A lysine on a helix, with an aspartate and an isoleucine one turn away, marks this site on the UPF0102 protein DDZ75_00970 from the Patescibacteria group. The binder is a nanobody, and numbering runs sequentially along each chain. All structures and binding effects here are computed, and none has been tested experimentally.

Target: MAIQQEVGKLGEDIAVKYLKNKGYSIIDRNYWKKWGEIDIVAEKDGITHFVEVKSVSYVTPATGVTYKTPAFDPQDHMNTEKKHRLHKVIETYMYSKDVKSEYQVDLMLVYLEHETKTAKVDFIENIEL

Starting nanobody, the first working design: QVQLQESGGGTVQPGGSLKLSCSAAPEGFSRSMTVGWFRQAPGQEREFVAGIILSLGLTYYADSVKGRFTISRDNAMNAVYLQMNSVKAEDTAVYYCAADEVVLNFEKAEEYDYWGQGTQVTVSS

Q: In round 1, what do R31G and Y60N do to the binder's affinity?

A: They sharply lower predicted affinity, leaving no reliable pose. Binder R31, in CDR1, formed a salt bridge with target E6, while Y60, in CDR2, lay against target H114 and K117. Losing either the charge or the ring could be responsible.

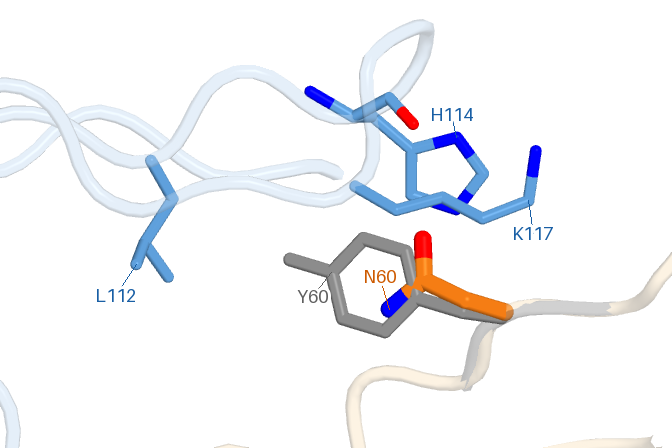
Y60N overlaid on the earlier pose near target L112, H114 and K117, with the old side chain gray, the new orange and target residues blue. The close-ups each come from a single predicted structure, whose polar contacts are dashed; the discussion ignores those that don't recur across predictions.

Q: Can round 2's T59P and Y60E be regarded as beneficial?

A: No, they are predicted to be highly detrimental. Binder T59 made a backbone hydrogen bond to target H114. Proline may distort that backbone, and glutamate cannot supply tyrosine's flat packing surface.

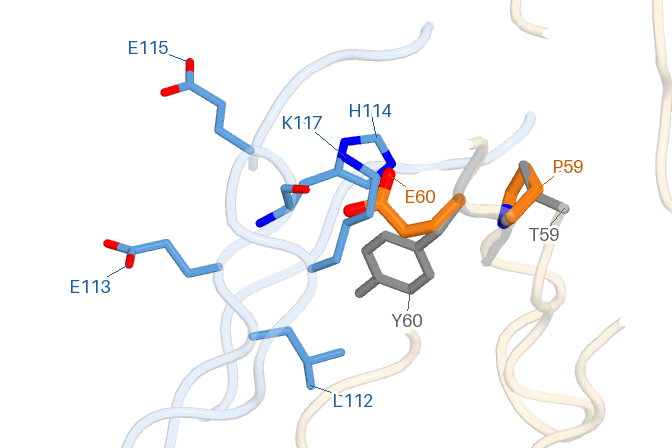
T59P and Y60E overlaid on the earlier pose near target H114 and K117.

Q: Does V102K, in round 3, weaken or strengthen the association?

A: It greatly weakens the modeled association. Binder V102, in CDR3, nestled against target D13, I14 and K17, its backbone hydrogen-bonding to K17. Lysine is probably too long and polar here, and may repel K17.

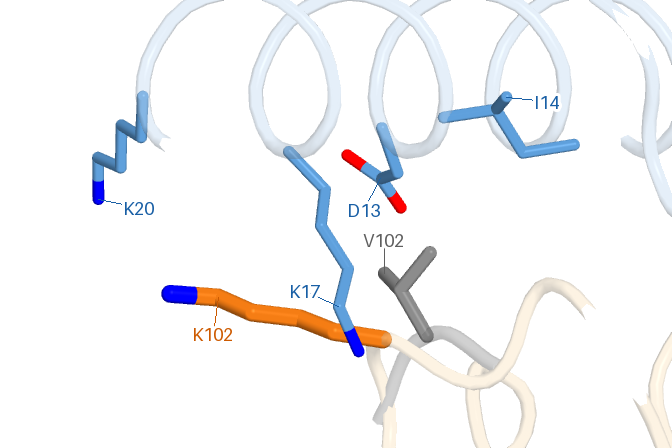
V102K overlaid on the earlier pose near target D13, I14 and K17.

Q: With S32T and L104F, does the round 4 variant hold on more tightly?

A: Seemingly not; its predicted grip stays similar. Binder position 32 still only grazes target D13. In CDR3, F104 keeps leucine's contact with target K17 and backbone hydrogen bond to A119, and its ring adds packing against I14, Y18 and A119. Binder E111 loses its salt bridge to target K17, perhaps offsetting that gain. Neither substitution is kept.

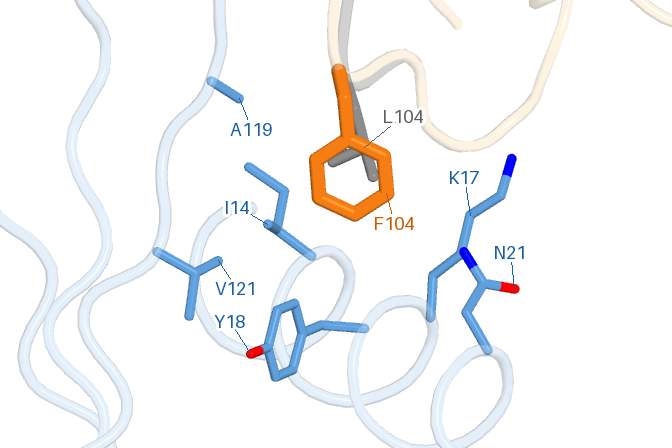
L104F beside target I14, K17, Y18 and A119.

Q: What do G57P and N105V do to affinity in round 5?

A: Nothing meaningful; computed affinity holds steady, and neither is adopted. Binder position 57, in CDR2, loses a faint contact with target P61, while its neighbor L58 gains one with target L112. In CDR3, V105 rests on target T118 as asparagine did, suggesting the amide is dispensable.

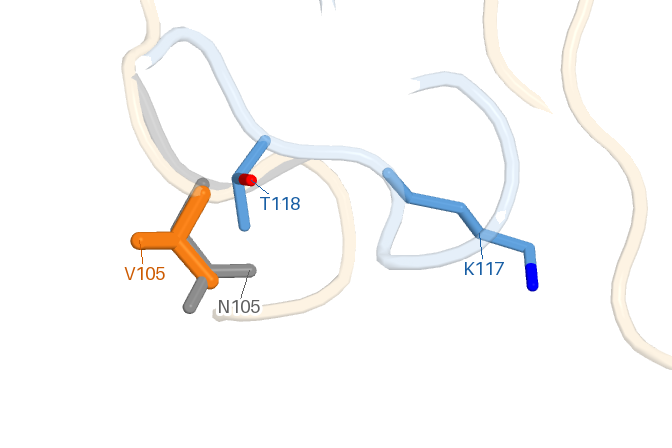
N105V beside target K117 and T118.

Q: Are round 6's L56E and F106L beneficial for engaging the target?

A: No, predicted engagement suffers badly. Binder L56, in CDR2, covered target I3, E6, V7 and L10, a largely greasy helix face where glutamate would meet a like charge. Binder F106, in CDR3, packed against target K117 and T118, sharing a backbone hydrogen bond with K117. Leucine may cover that strand less well, but the effects cannot be separated.

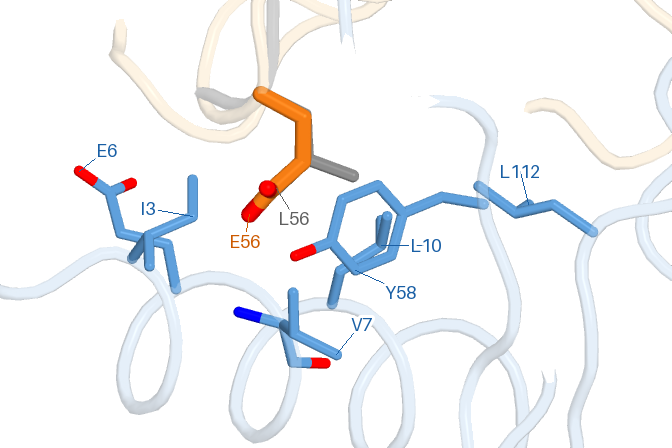
L56E overlaid on the earlier pose near target I3, E6, V7 and L10.

Q: Do T59S and Y60S weaken or strengthen the association in round 7?

A: They weaken it severely in the prediction. Serine could in principle preserve binder T59's backbone bond to target H114, so suspicion falls on losing the tyrosine ring against target H114 and K117. Each Y60 replacement has fared poorly, though always alongside another substitution.

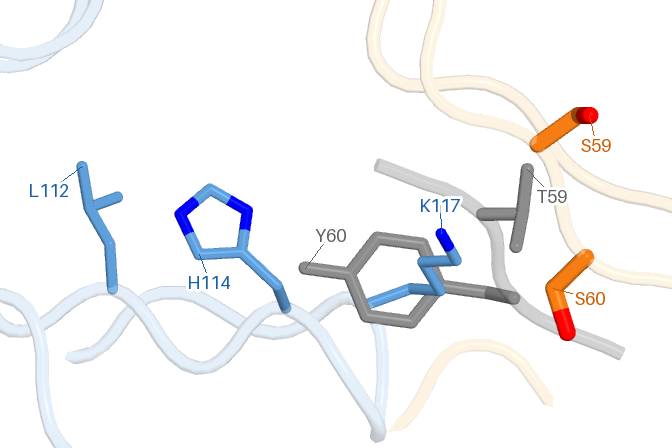
T59S and Y60S beside target L112, H114 and K117.

Q: Does round 8's N105G variant hold on more tightly?

A: Seemingly not; its modeled grip loosens drastically. Glycine removes the side chain that met target T118. Since valine was tolerated, this position probably needs some bulk, or a backbone less flexible than glycine's.

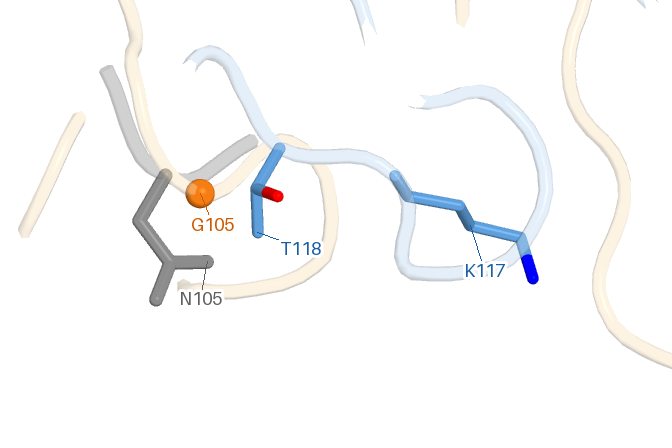
N105G beside target K117 and T118.

Q: What do I53P and L104F do to affinity in round 9?

A: They lower predicted affinity steeply. Binder I53, in CDR2, made hydrophobic contact with target L10 and L112. Because L104F was tolerated in round 4, the likelier cause is proline, which could shrink that contact and bend the backbone.

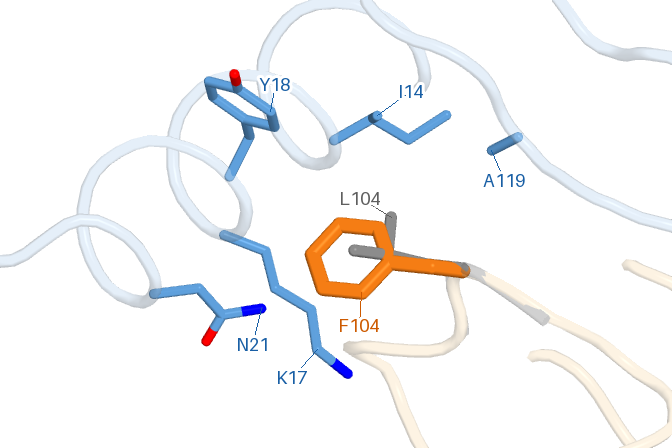
L104F overlaid on the earlier pose near target I14, K17 and Y18.

Q: Can L104Q and E107D, in round 10, be considered beneficial?

A: No, the model finds them very detrimental. Glutamine puts a polar group where leucine and phenylalanine both packed against target K17. Binder E107, in CDR3, lay along target K117 and formed a salt bridge with it; aspartate keeps the charge but may fall short. Either could explain the loss.

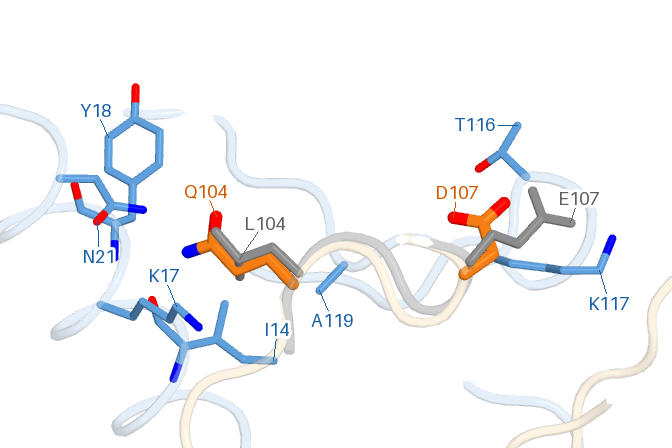
L104Q and E107D overlaid on the earlier pose near target K17 and K117.

Q: Does I53D weaken or strengthen the association in round 11?

A: It weakens the computed association greatly, and no credible pose emerges. Target L10 and L112 offer a carboxylate nothing to pair with, so this lone substitution argues for a hydrophobic side chain here.

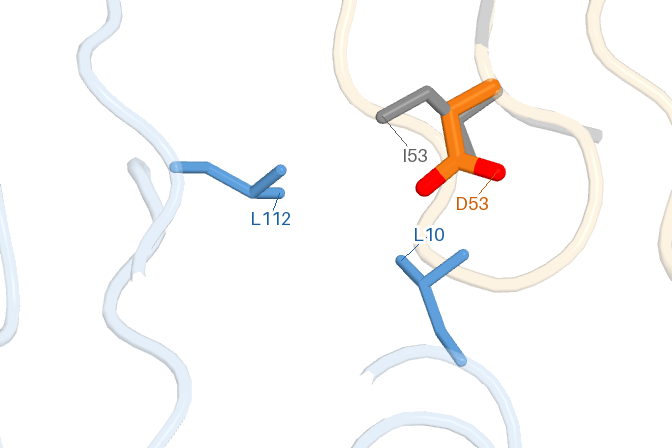
I53D overlaid on the earlier pose near target L10 and L112.

Q: With S32R and V102P, does the round 12 variant hold on more tightly?

A: Seemingly yes; its predicted grip tightens, and it becomes the working design. Where serine only brushed target D13, binder R32 forms a salt bridge, despite the like charge of target R29 nearby. Binder P102 retains valine's packing and backbone bond, and may stiffen CDR3. Neither substitution can take sole credit.

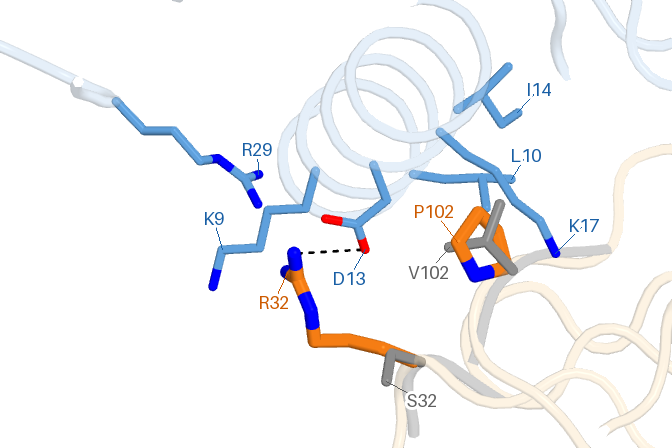
S32R and V102P beside target D13, I14, K17 and R29.

Q: What does P102Q do to affinity in round 13?

A: It cuts predicted affinity sharply. Proline, like valine, fitted against target D13, I14 and K17. Glutamine fares as poorly as lysine without being charged, suggesting this spot needs something compact and nonpolar.

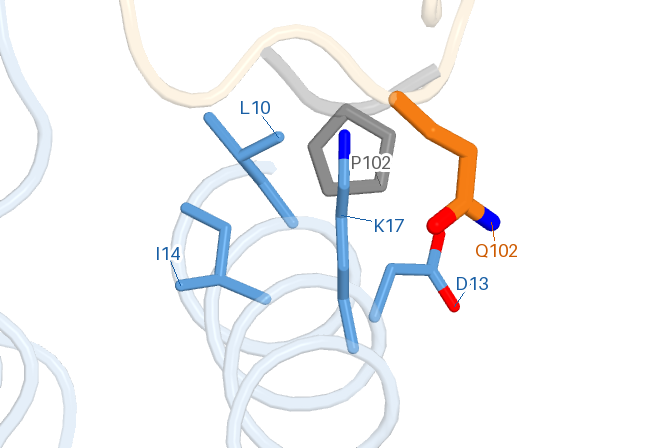
P102Q overlaid on the earlier pose near target D13, I14 and K17.

Q: Is round 14's L58I beneficial for engaging the target?

A: Yes, it is predicted to be beneficial and joins the working design. In CDR2, leucine by now touched target V59 and V65; isoleucine keeps only V65. Elsewhere, binder D100 gains a salt bridge to target K17, and binder L56 loses target I3. The local contacts do not explain the improvement.

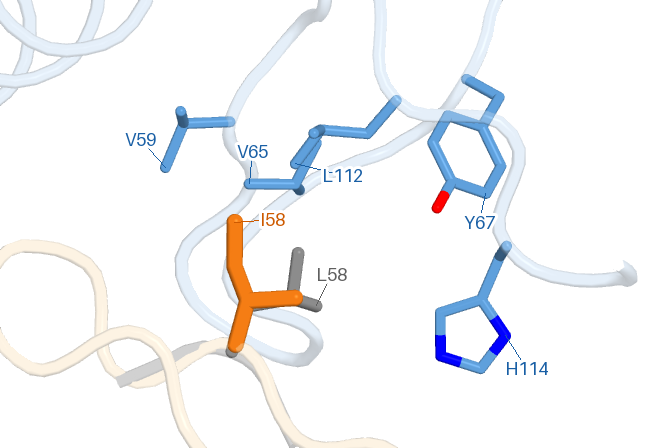
L58I beside target V59 and V65.

Q: Does L56V weaken or strengthen the association in round 15?

A: It does neither in the model, so leucine stays. Valine keeps the contacts with target E6 and V7 and adds I3, while binder R32 comes near the like charge of target K9. A smaller hydrophobic residue apparently suffices.

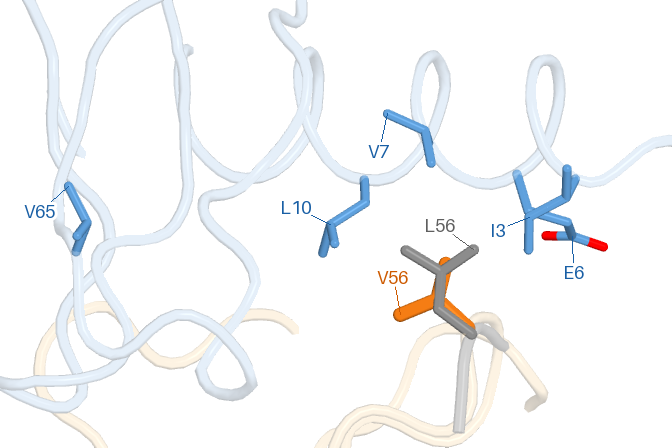
L56V beside target I3, E6 and V7.

Q: With D100A and E101R, does the round 16 variant hold on more tightly?

A: Seemingly yes; its computed grip tightens, and both CDR3 substitutions enter the working design. Alanine gives up the salt bridge to target K17, but R101 forms one with target D13, where glutamate had no stable contact. Binder R32 also settles against target K9. Removing acids and adding a base near D13 plausibly helps, though the individual contributions are unknown.

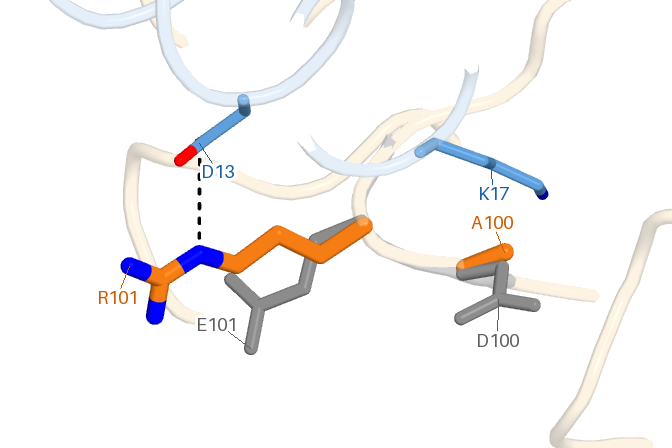
D100A and E101R beside target D13 and K17.

Q: What do F106M and E111Y do to affinity in round 17?

A: They reduce predicted affinity heavily. Methionine replaces the ring that lay on target K117 and T118, and tyrosine removes the CDR3 charge paired with target K17. That salt bridge vanished in round 4 without a net penalty, which hints that the ring matters more.

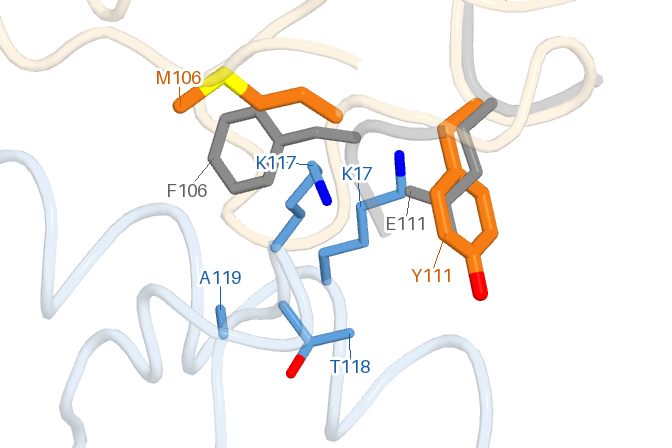
F106M and E111Y overlaid on the earlier pose near target K17, K117 and T118.

The best design carries S32R, L58I, D100A, E101R and V102P. It is predicted to bind far better than the starting nanobody, with moderate confidence in its interface.

Final sequence: QVQLQESGGGTVQPGGSLKLSCSAAPEGFSRRMTVGWFRQAPGQEREFVAGIILSLGITYYADSVKGRFTISRDNAMNAVYLQMNSVKAEDTAVYYCAAARPVLNFEKAEEYDYWGQGTQVTVSS

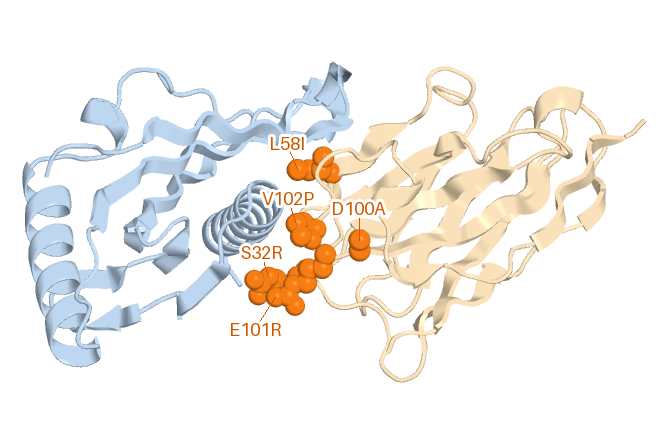
The final complex, with the target pale blue, the binder pale orange and the changed side chains as orange spheres.

Along the target's helix, the predictions favor arginines at binder positions 32 and 101 facing D13, and a compact nonpolar residue at 102 against I14 and K17. They favor hydrophobic side chains at binder 53, against target L10 and L112, and at 56, against target V7. Isoleucine is preferred to leucine at 58, for unclear reasons. Binder R31 and E111 keep salt bridges to target E6 and K17, though neither was tested alone.

Around the target's strand, the predictions favor leucine or phenylalanine at binder 104, asparagine or valine at 105, and intact backbone bonds to target H114, K117 and A119. Paired substitutions suggest keeping binder Y60, F106 and E107 around target K117. The clearest things to avoid are an acid at binder 53, a long polar side chain at 102 and glycine at 105.